The target is a fibronectin type-III domain-containing protein from Percomorphaceae. Its binding site spans several strands and adjoining loops, with hydrophobic side chains flanked by glutamates, and the binder is a 118-residue nanobody. All structures and binding outcomes here are computed, not measured.

Target sequence: DSGGHKTYFYYSIVMDPIENVKPKDSTTMIVEFTPSTGASEYIVRVQNNDGFFREDTVLMSPAEIENLTPFTSYSFSIMAVNSGGRSQPSLSVTGKTGTVMQ

Starting nanobody: QVKLEESGGGLVQAGGSLRLSCAASGRTSSTHAMGWFRQTPGKERELVAAIVLFVDYLHYADSVKGRFTISRDNAKSTVYLQMNSLKPEDTAVYYCAANFRGVRGLYWGPGTQVTVSS

Here is the predicted structure of the unmutated complex.
């Protein structure tokens, strides 16, 4: 009955693990995830060991993450968002962009 | 600047149908996904249907599967929501939303009211 208070905050909820991360090409990764009931959007967090950090907003799975460096490994995690804020990030999954042909 | 406009809302009796349209303008070639959300006063917006454009992947909320169909018209940068077998619990403001590759945040339309009377 007081669910309105709790429904605006994702504090204790962690997204399910990312299902798959795969290269589309040398600069683009595809991130497949299971949508969370109640989310209005998702944030894909992209990192690497060199301090690279980026967050992209997506409406629904799968996500298309562009403008990455070729032949480079990145770590991906995802958060769900509603009016109460962001969920805790999922476990990270590593993927590598493809090589440049030619 | 990107702009989303919904149309097609209105009053309908239970069991009836409505078709919502969402027109996108402002150089929408980088669109990743578009979708429909609905909201009743005092509650969170809930996803109704979405289409991920680069793979034409469709997603529906369980409550609307088999009754609603999302589709698109690439020539007009327009997304549709065909709503059949409407129920009073489908009454809500329906919002179109989109995200663009490499751009933070979602873009939202102003919303269109759908009212289903019993």
């Amino acid at each position: 009955d007081s669910g309105g208070h709790k429904t605006y905050f994702y504090y204790s909820i962690v997204m399910d693990p990312i299902e798959n991360v795969k290269p589309k090409d040398s600069t683009t990764m595809i991130v497949e995830f299971t949508p969370s009931t109640g989310a209005s959007e998702y944030i894909v967090r992209v990192q690497n060991n060199d301090g690279f950090f980026r967050e992209d907003t997506v409406l629904m799975s799968p996500a298309e993450i562009e403008n990455l460096t070729p032949f480079t490994s990145y770590s991906f995690s995802i958060m769900a968002v509603n009016s109460g804020g962001r969920s805790q990030p999922s476990l990270s999954v590593t993927g590598k962009t493809g090589t440049v042909m030619q | 600047q990107v702009k989303l406009e919904e149309s097609g809302g209105g009053l309908v009796q239970a069991g009836g149908s409505l078709r919502l349209s969402c027109a996108a303008s402002g150089r929408t070639s980088s669109t990743h996904a578009m979708g429909w959300f609905r909201q009743t006063p005092g509650k969170e917006r809930e996803l109704v249907a979405a289409i991920v454009l680069f793979v034409d992947y469709l997603h529906y909320a369980d409550s609307v599967k088999g009754r609603f169909t999302i589709s698109r018209d690439n020539a007009k940068s327009t997304v549709y929501l065909q709503m059949n077998s409407l129920k009073p619990e489908d009454t809500a403001v329906y919002y179109c939303a989109a995200n663009f590759r490499g751009v933070r945040g979602l873009y939202w339309g102003p919303g269109t009211q759908v009212t289903v009377s019993s």

Numbering runs sequentially along each chain, not by an antibody scheme. Initially, the binder's CDR2 covers target M60 and P62, its A33, F37 and L106 gather around target L59, and its CDR3 reaches target T57, E64 and E66. Each candidate is made from and compared with the baseline, the best design so far.

Does the A50I candidate bind the target less well than the baseline?

Result: Yes, less well, by prediction. In CDR2, A50 touches target M60. Isoleucine also reaches target L59, but contacts shift elsewhere, and binder N99 loses its packing against target V58. The bulkier side chain may disturb a close fit.

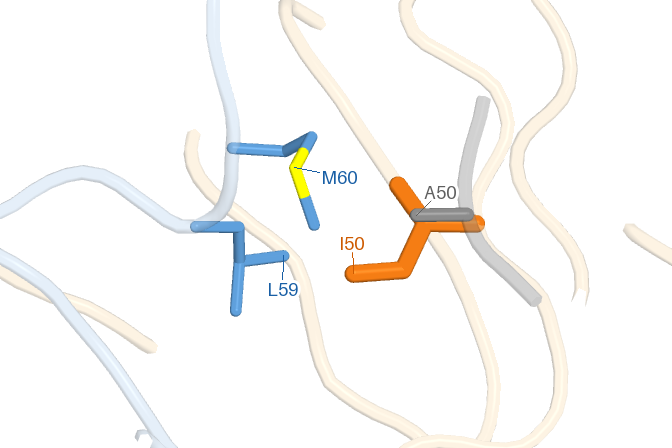
A50I beside target L59 and M60, with the old side chain gray, the new one orange and target residues blue. Each close-up shows one of several predicted models, with close polar atoms joined by dashes; the text goes by what most predictions agree on, which may be fewer bonds.

Does G35S+V52L leave the target bound more firmly?

Result: No, far less firmly in the prediction, with no reliable pose. In the baseline, G35 in CDR1 grazes target L59, and V52 in CDR2 rests on target M60 and P62. Both edits add bulk, so either could cause crowding.

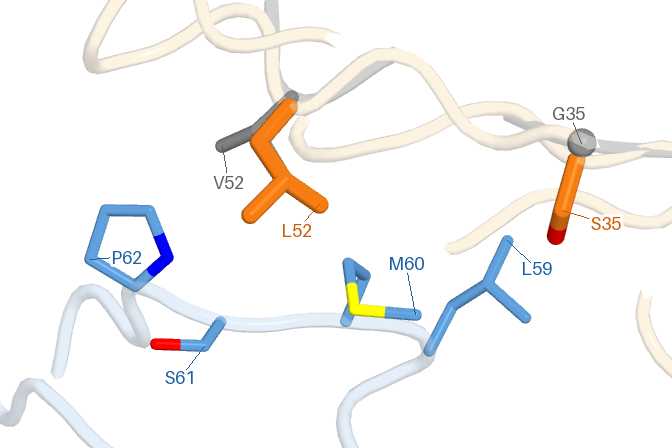
G35S+V52L laid onto the baseline pose, near target L59, M60 and P62.

Is L106W positive, negative or null for affinity?

Result: Strongly negative, as modelled. L106 in CDR3 lies against target E41, T57 and L59. The candidate has no dependable placement, perhaps because tryptophan's rigid rings cannot fit there.

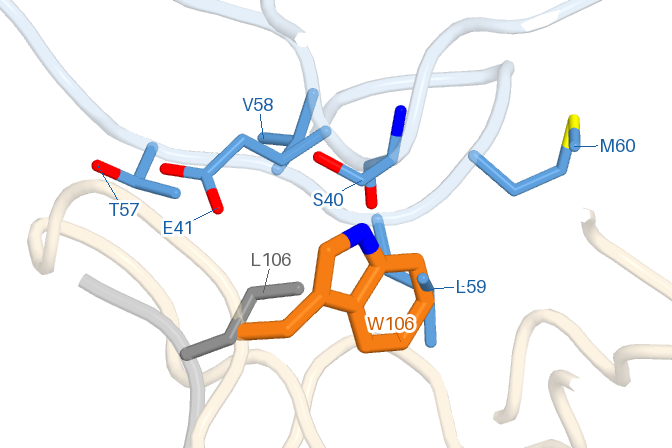
L106W laid onto the baseline pose, near target E41, T57 and L59.

Does A50K+V55S strengthen, weaken or preserve binding?

Result: It greatly weakens predicted binding, leaving the pose uncertain. Binder A50 and V55 normally meet target M60 and P62, respectively. A charge and a hydroxyl probably suit these nonpolar partners poorly, though their effects cannot be separated.

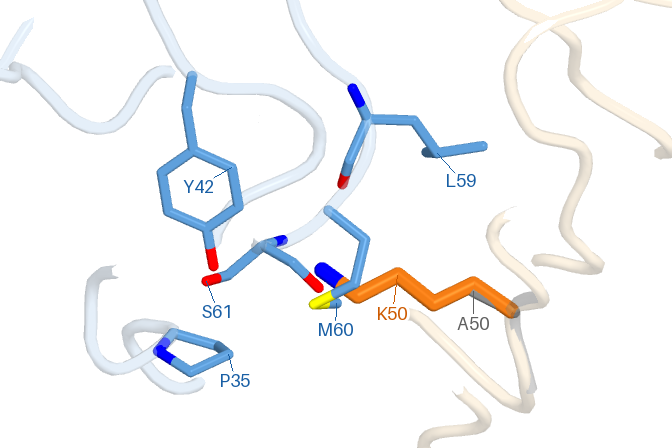
A50K laid onto the baseline pose, near target L59 and M60.

Is V52L+G105F a gain-of-affinity pair?

Result: No, predicted affinity is about unchanged, and the baseline stays. Binder L52 keeps valine's contacts with target M60 and P62. In CDR3, F105 loses glycine's backbone hydrogen bond to target T57, but neighbouring binder R104 forms one, possibly compensating.

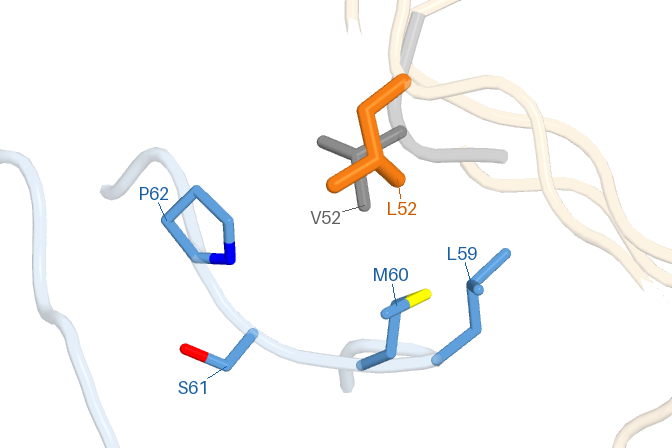
V52L beside target M60 and P62.

Does the R101Y candidate bind less well than the baseline?

Result: No, it is predicted to bind better, and R101Y is carried forward. This CDR3 arginine forms salt bridges with target E64 and E66. Tyrosine lies against both and hydrogen-bonds to E64. Its ring may fit well while avoiding the cost of stripping water from a charged group.

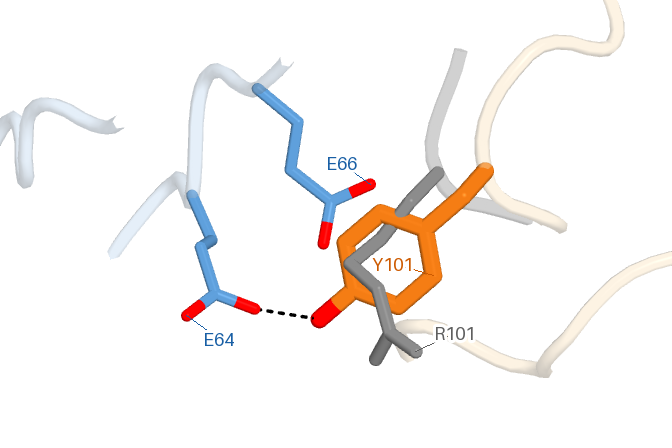
R101Y beside target E64 and E66.

Does H32Y hold the target more firmly than the baseline does?

Result: No, less firmly, as computed. H32 in CDR1 touches target V58 and hydrogen-bonds to the backbone of P62. Tyrosine bonds to the target's E64 backbone instead, while binder Y101 and G105 lose their hydrogen bonds to target E64 and T57. The larger ring appears to unsettle CDR3.

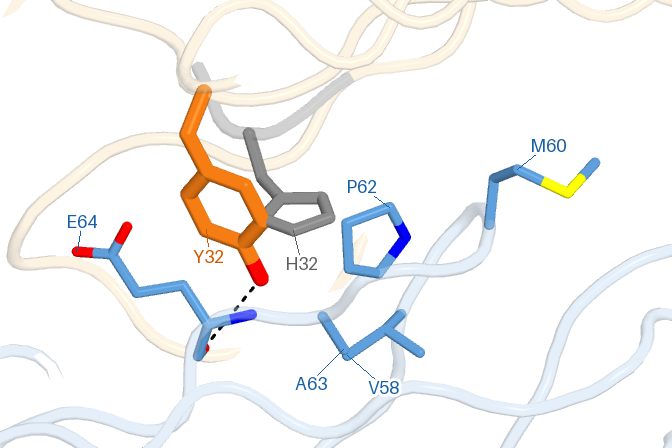
H32Y beside target V58, P62 and E64.

How does A33Y rate for affinity: positive, negative or null?

Result: Strongly negative, by prediction, and no trustworthy pose emerges. A33 in CDR1 sets its methyl group against target L59, where an aromatic ring probably lacks room.

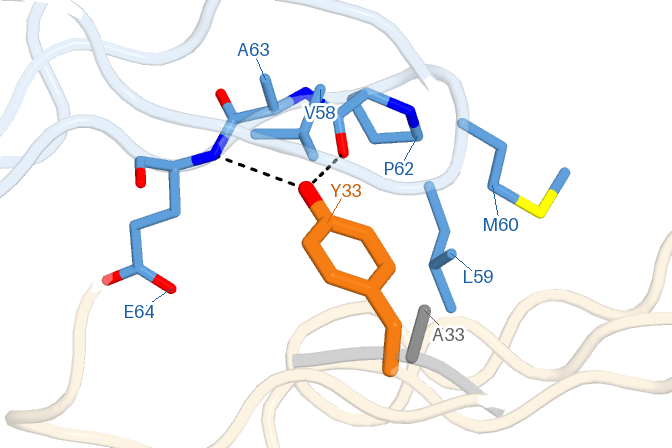
A33Y near target V58, L59 and M60.

By the best estimate, does A33P+V52P strengthen, weaken or preserve binding?

Result: It sharply weakens modelled binding, with no settled pose. Binder A33 and V52 cover target L59, M60 and P62 between them. Proline restricts the backbone and removes an amide hydrogen, so either edit could distort that surface.

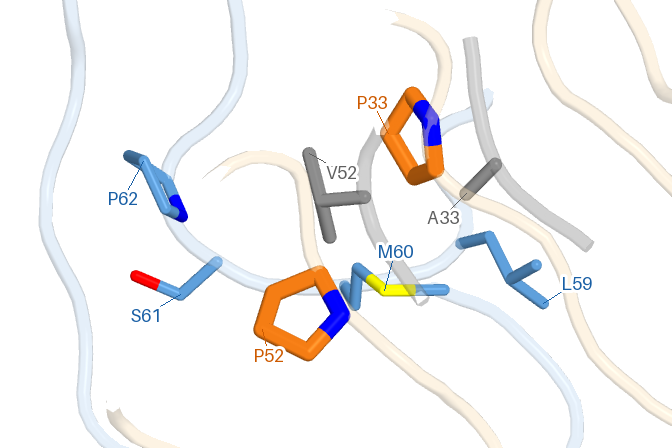
A33P+V52P near target L59, M60 and P62.

Does G35R+V52L bring a gain in affinity?

Result: No, predicted affinity falls steeply, and the pose is unreliable. Binder L52 is tolerated against target M60 and P62 when paired with G105F. Suspicion therefore falls on G35R, which puts a long, charged side chain near target L59, though it is not tested alone.

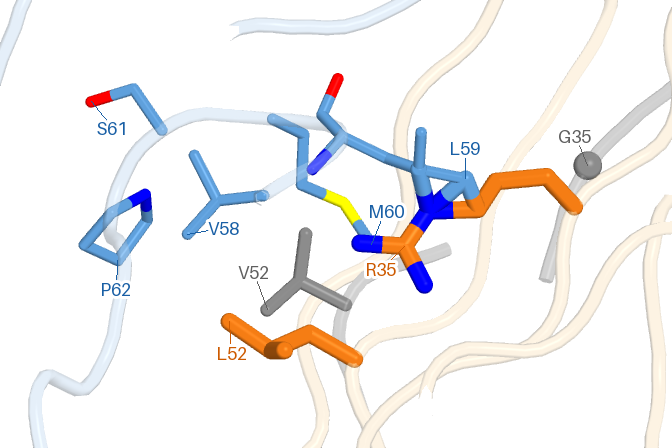
G35R+V52L near target L59, M60 and P62.

Does the G105K+L106E candidate bind less well?

Result: Yes, far less well by prediction, without a credible pose. In the baseline, binder G105 hydrogen-bonds to target T57, and L106 touches target E41 and L59. Glutamate could repel E41 and suit L59 poorly, while lysine might strain the loop.

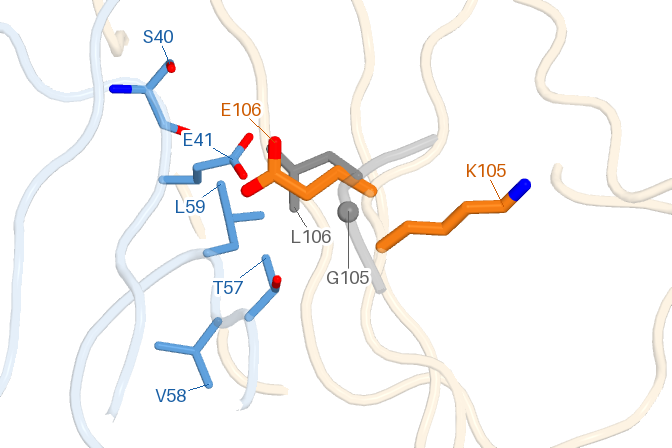
G105K+L106E laid onto the baseline pose, near target E41, T57 and L59.

Is the target bound more firmly with F54R+R104T?

Result: No, far less firmly, as modelled, and placement is uncertain. F54 in CDR2 nestles against target I30, P62 and E64, whereas R104 in CDR3 only brushes target T57. Lost aromatic packing seems the likelier cause, but neither edit is isolated.

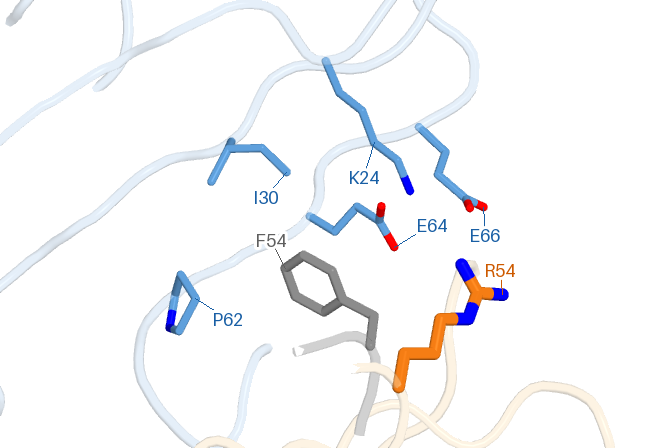
F54R laid onto the baseline pose, near target I30, P62 and E64.

Is Y57H positive, negative or null for affinity?

Result: Positive, by prediction, so Y57H joins R101Y in the baseline. The smaller CDR2 ring keeps tyrosine's contact with target P62 and adds a hydrogen bond to the backbone of target S61, which may explain the gain.

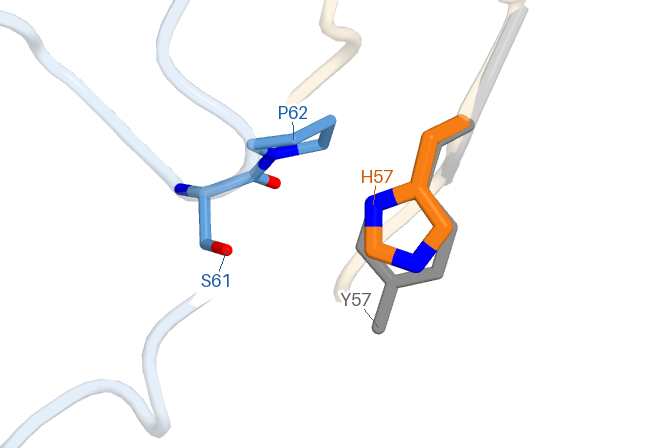
Y57H beside target S61 and P62.

Does N99D+Y101D strengthen, weaken or preserve binding?

Result: It weakens computed binding. In CDR3, D99 keeps asparagine's hydrogen bond to the target backbone at L59 but loses the one at T57. Binder D101 gives up tyrosine's bond to target E64 and sits near negatively charged E66. Both lost bonds and repulsion could contribute.

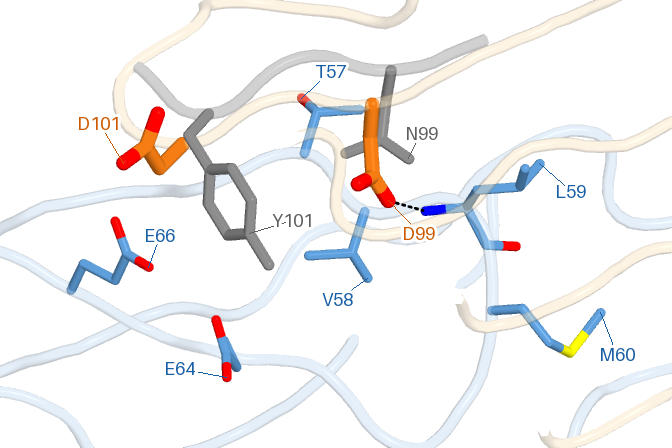
N99D+Y101D beside target T57, L59, E64 and E66.

Is G35Y a gain-of-affinity edit?

Result: No, it greatly reduces predicted affinity and yields no convincing pose. Binder G35 scarcely meets target L59, yet every candidate replacing it fares much worse. Glycine's value may be the space it leaves.

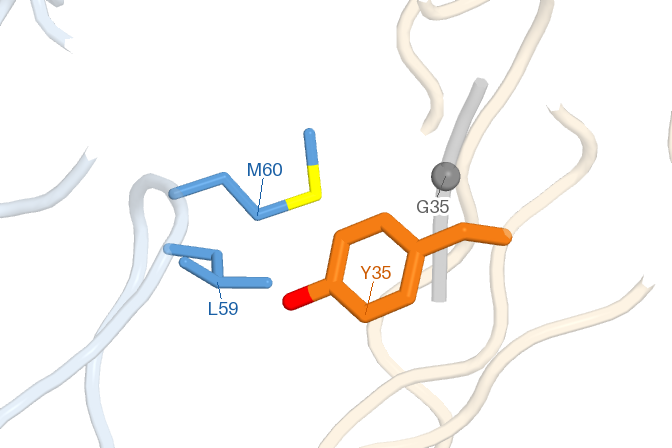
G35Y near target L59 and M60.

Does the Y101R candidate bind less well than the baseline?

Result: Yes, less well, as modelled. Restoring the binder's arginine recovers salt bridges with target E64 and E66, but sacrifices packing on E64 and brings a positive charge near target K24. That lysine may make the patch less welcoming than its glutamates suggest.

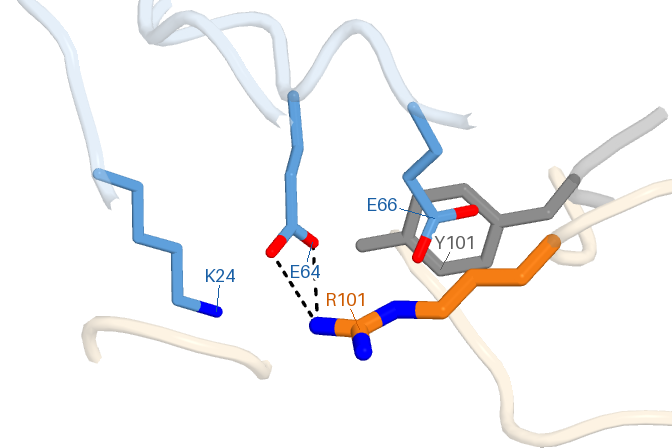
Y101R beside target K24, E64 and E66.

Does H59W+L106V leave the target bound more firmly?

Result: Yes, more firmly by prediction, and both edits enter the baseline. In CDR2, W59 keeps histidine's contact with target M60 but not P35. Binder V106 still meets target E41 and L59, and binder A97 now reaches L59 too, suggesting a closer fit.

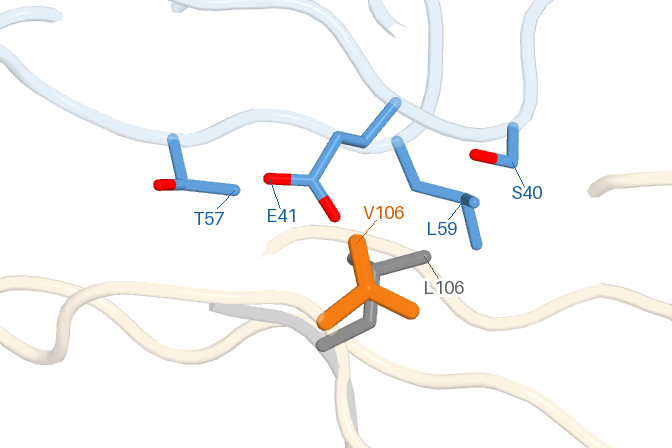
L106V beside target E41 and L59.

How does A33L rate for affinity: positive, negative or null?

Result: Strongly negative, as computed, with the pose unresolved. Leucine is chemically suited to target L59, the partner of binder A33, yet fares as tyrosine does. Size is the likely obstacle.

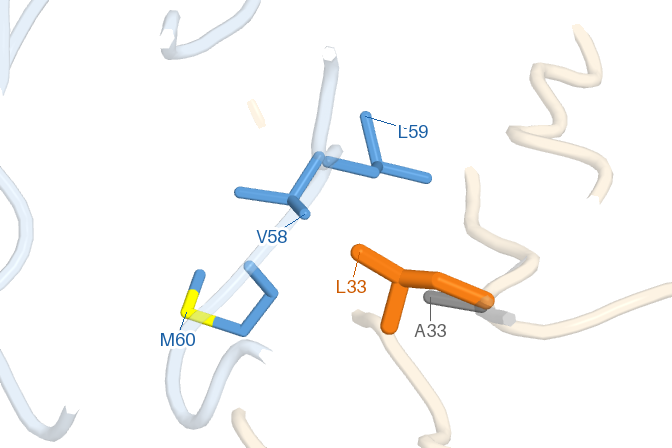
A33L near target V58, L59 and M60.

Does W59H strengthen, weaken or preserve binding?

Result: It roughly preserves predicted binding, and the baseline keeps W59. Either ring rests on target M60, which binder L47 also touches in this candidate. Because V106 remains, this reversal points to L106V as the main source of the earlier paired gain.

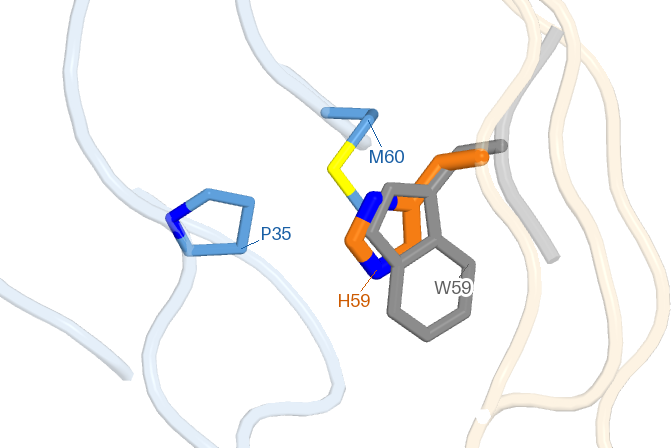
W59H beside target P35 and M60.

Which design comes out best?

The nanobody carrying Y57H+H59W+R101Y+L106V is predicted to bind far better than the start, with a confidently modelled interface.

Final sequence: QVKLEESGGGLVQAGGSLRLSCAASGRTSSTHAMGWFRQTPGKERELVAAIVLFVDHLWYADSVKGRFTISRDNAKSTVYLQMNSLKPEDTAVYYCAANFYGVRGVYWGPGTQVTVSS

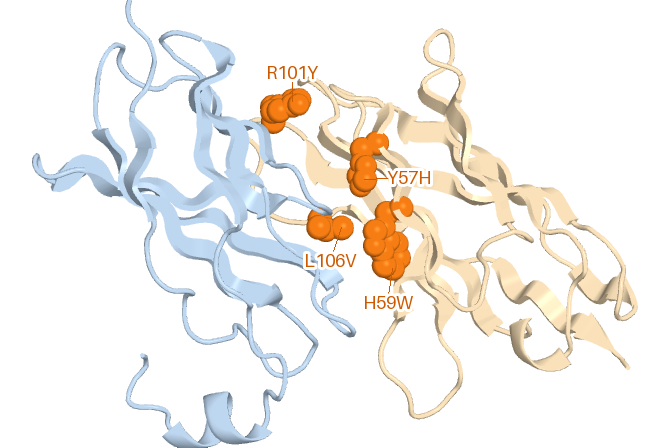
The final complex, with the target pale blue, the binder pale orange and the side chains changed by Y57H+H59W+R101Y+L106V as orange spheres.

What does this target want from a binder?

The predictions favor a close, largely nonpolar fit around target L59, M60 and P62. On the binder, that means small residues at G35, A33 and A50, a compact hydrophobic side chain at 106, and packing from F37, V52, F54 and V55. Binder position 59 accepts histidine or tryptophan. Position 57 prefers histidine to tyrosine, although its hydrogen bond to target S61 is absent from the final model.

Around that core, the predictions favor keeping binder H32 and N99, which hydrogen-bond to the target backbone, and tyrosine over arginine at 101, facing target E64 and E66. They disfavor added bulk at binder positions 33, 35, 50 and 106, and tyrosine at 32. Less certainly, since the evidence comes from paired edits, they also argue against prolines at 33 and 52, charges against the hydrophobic patch, and acidic side chains near the target's glutamates.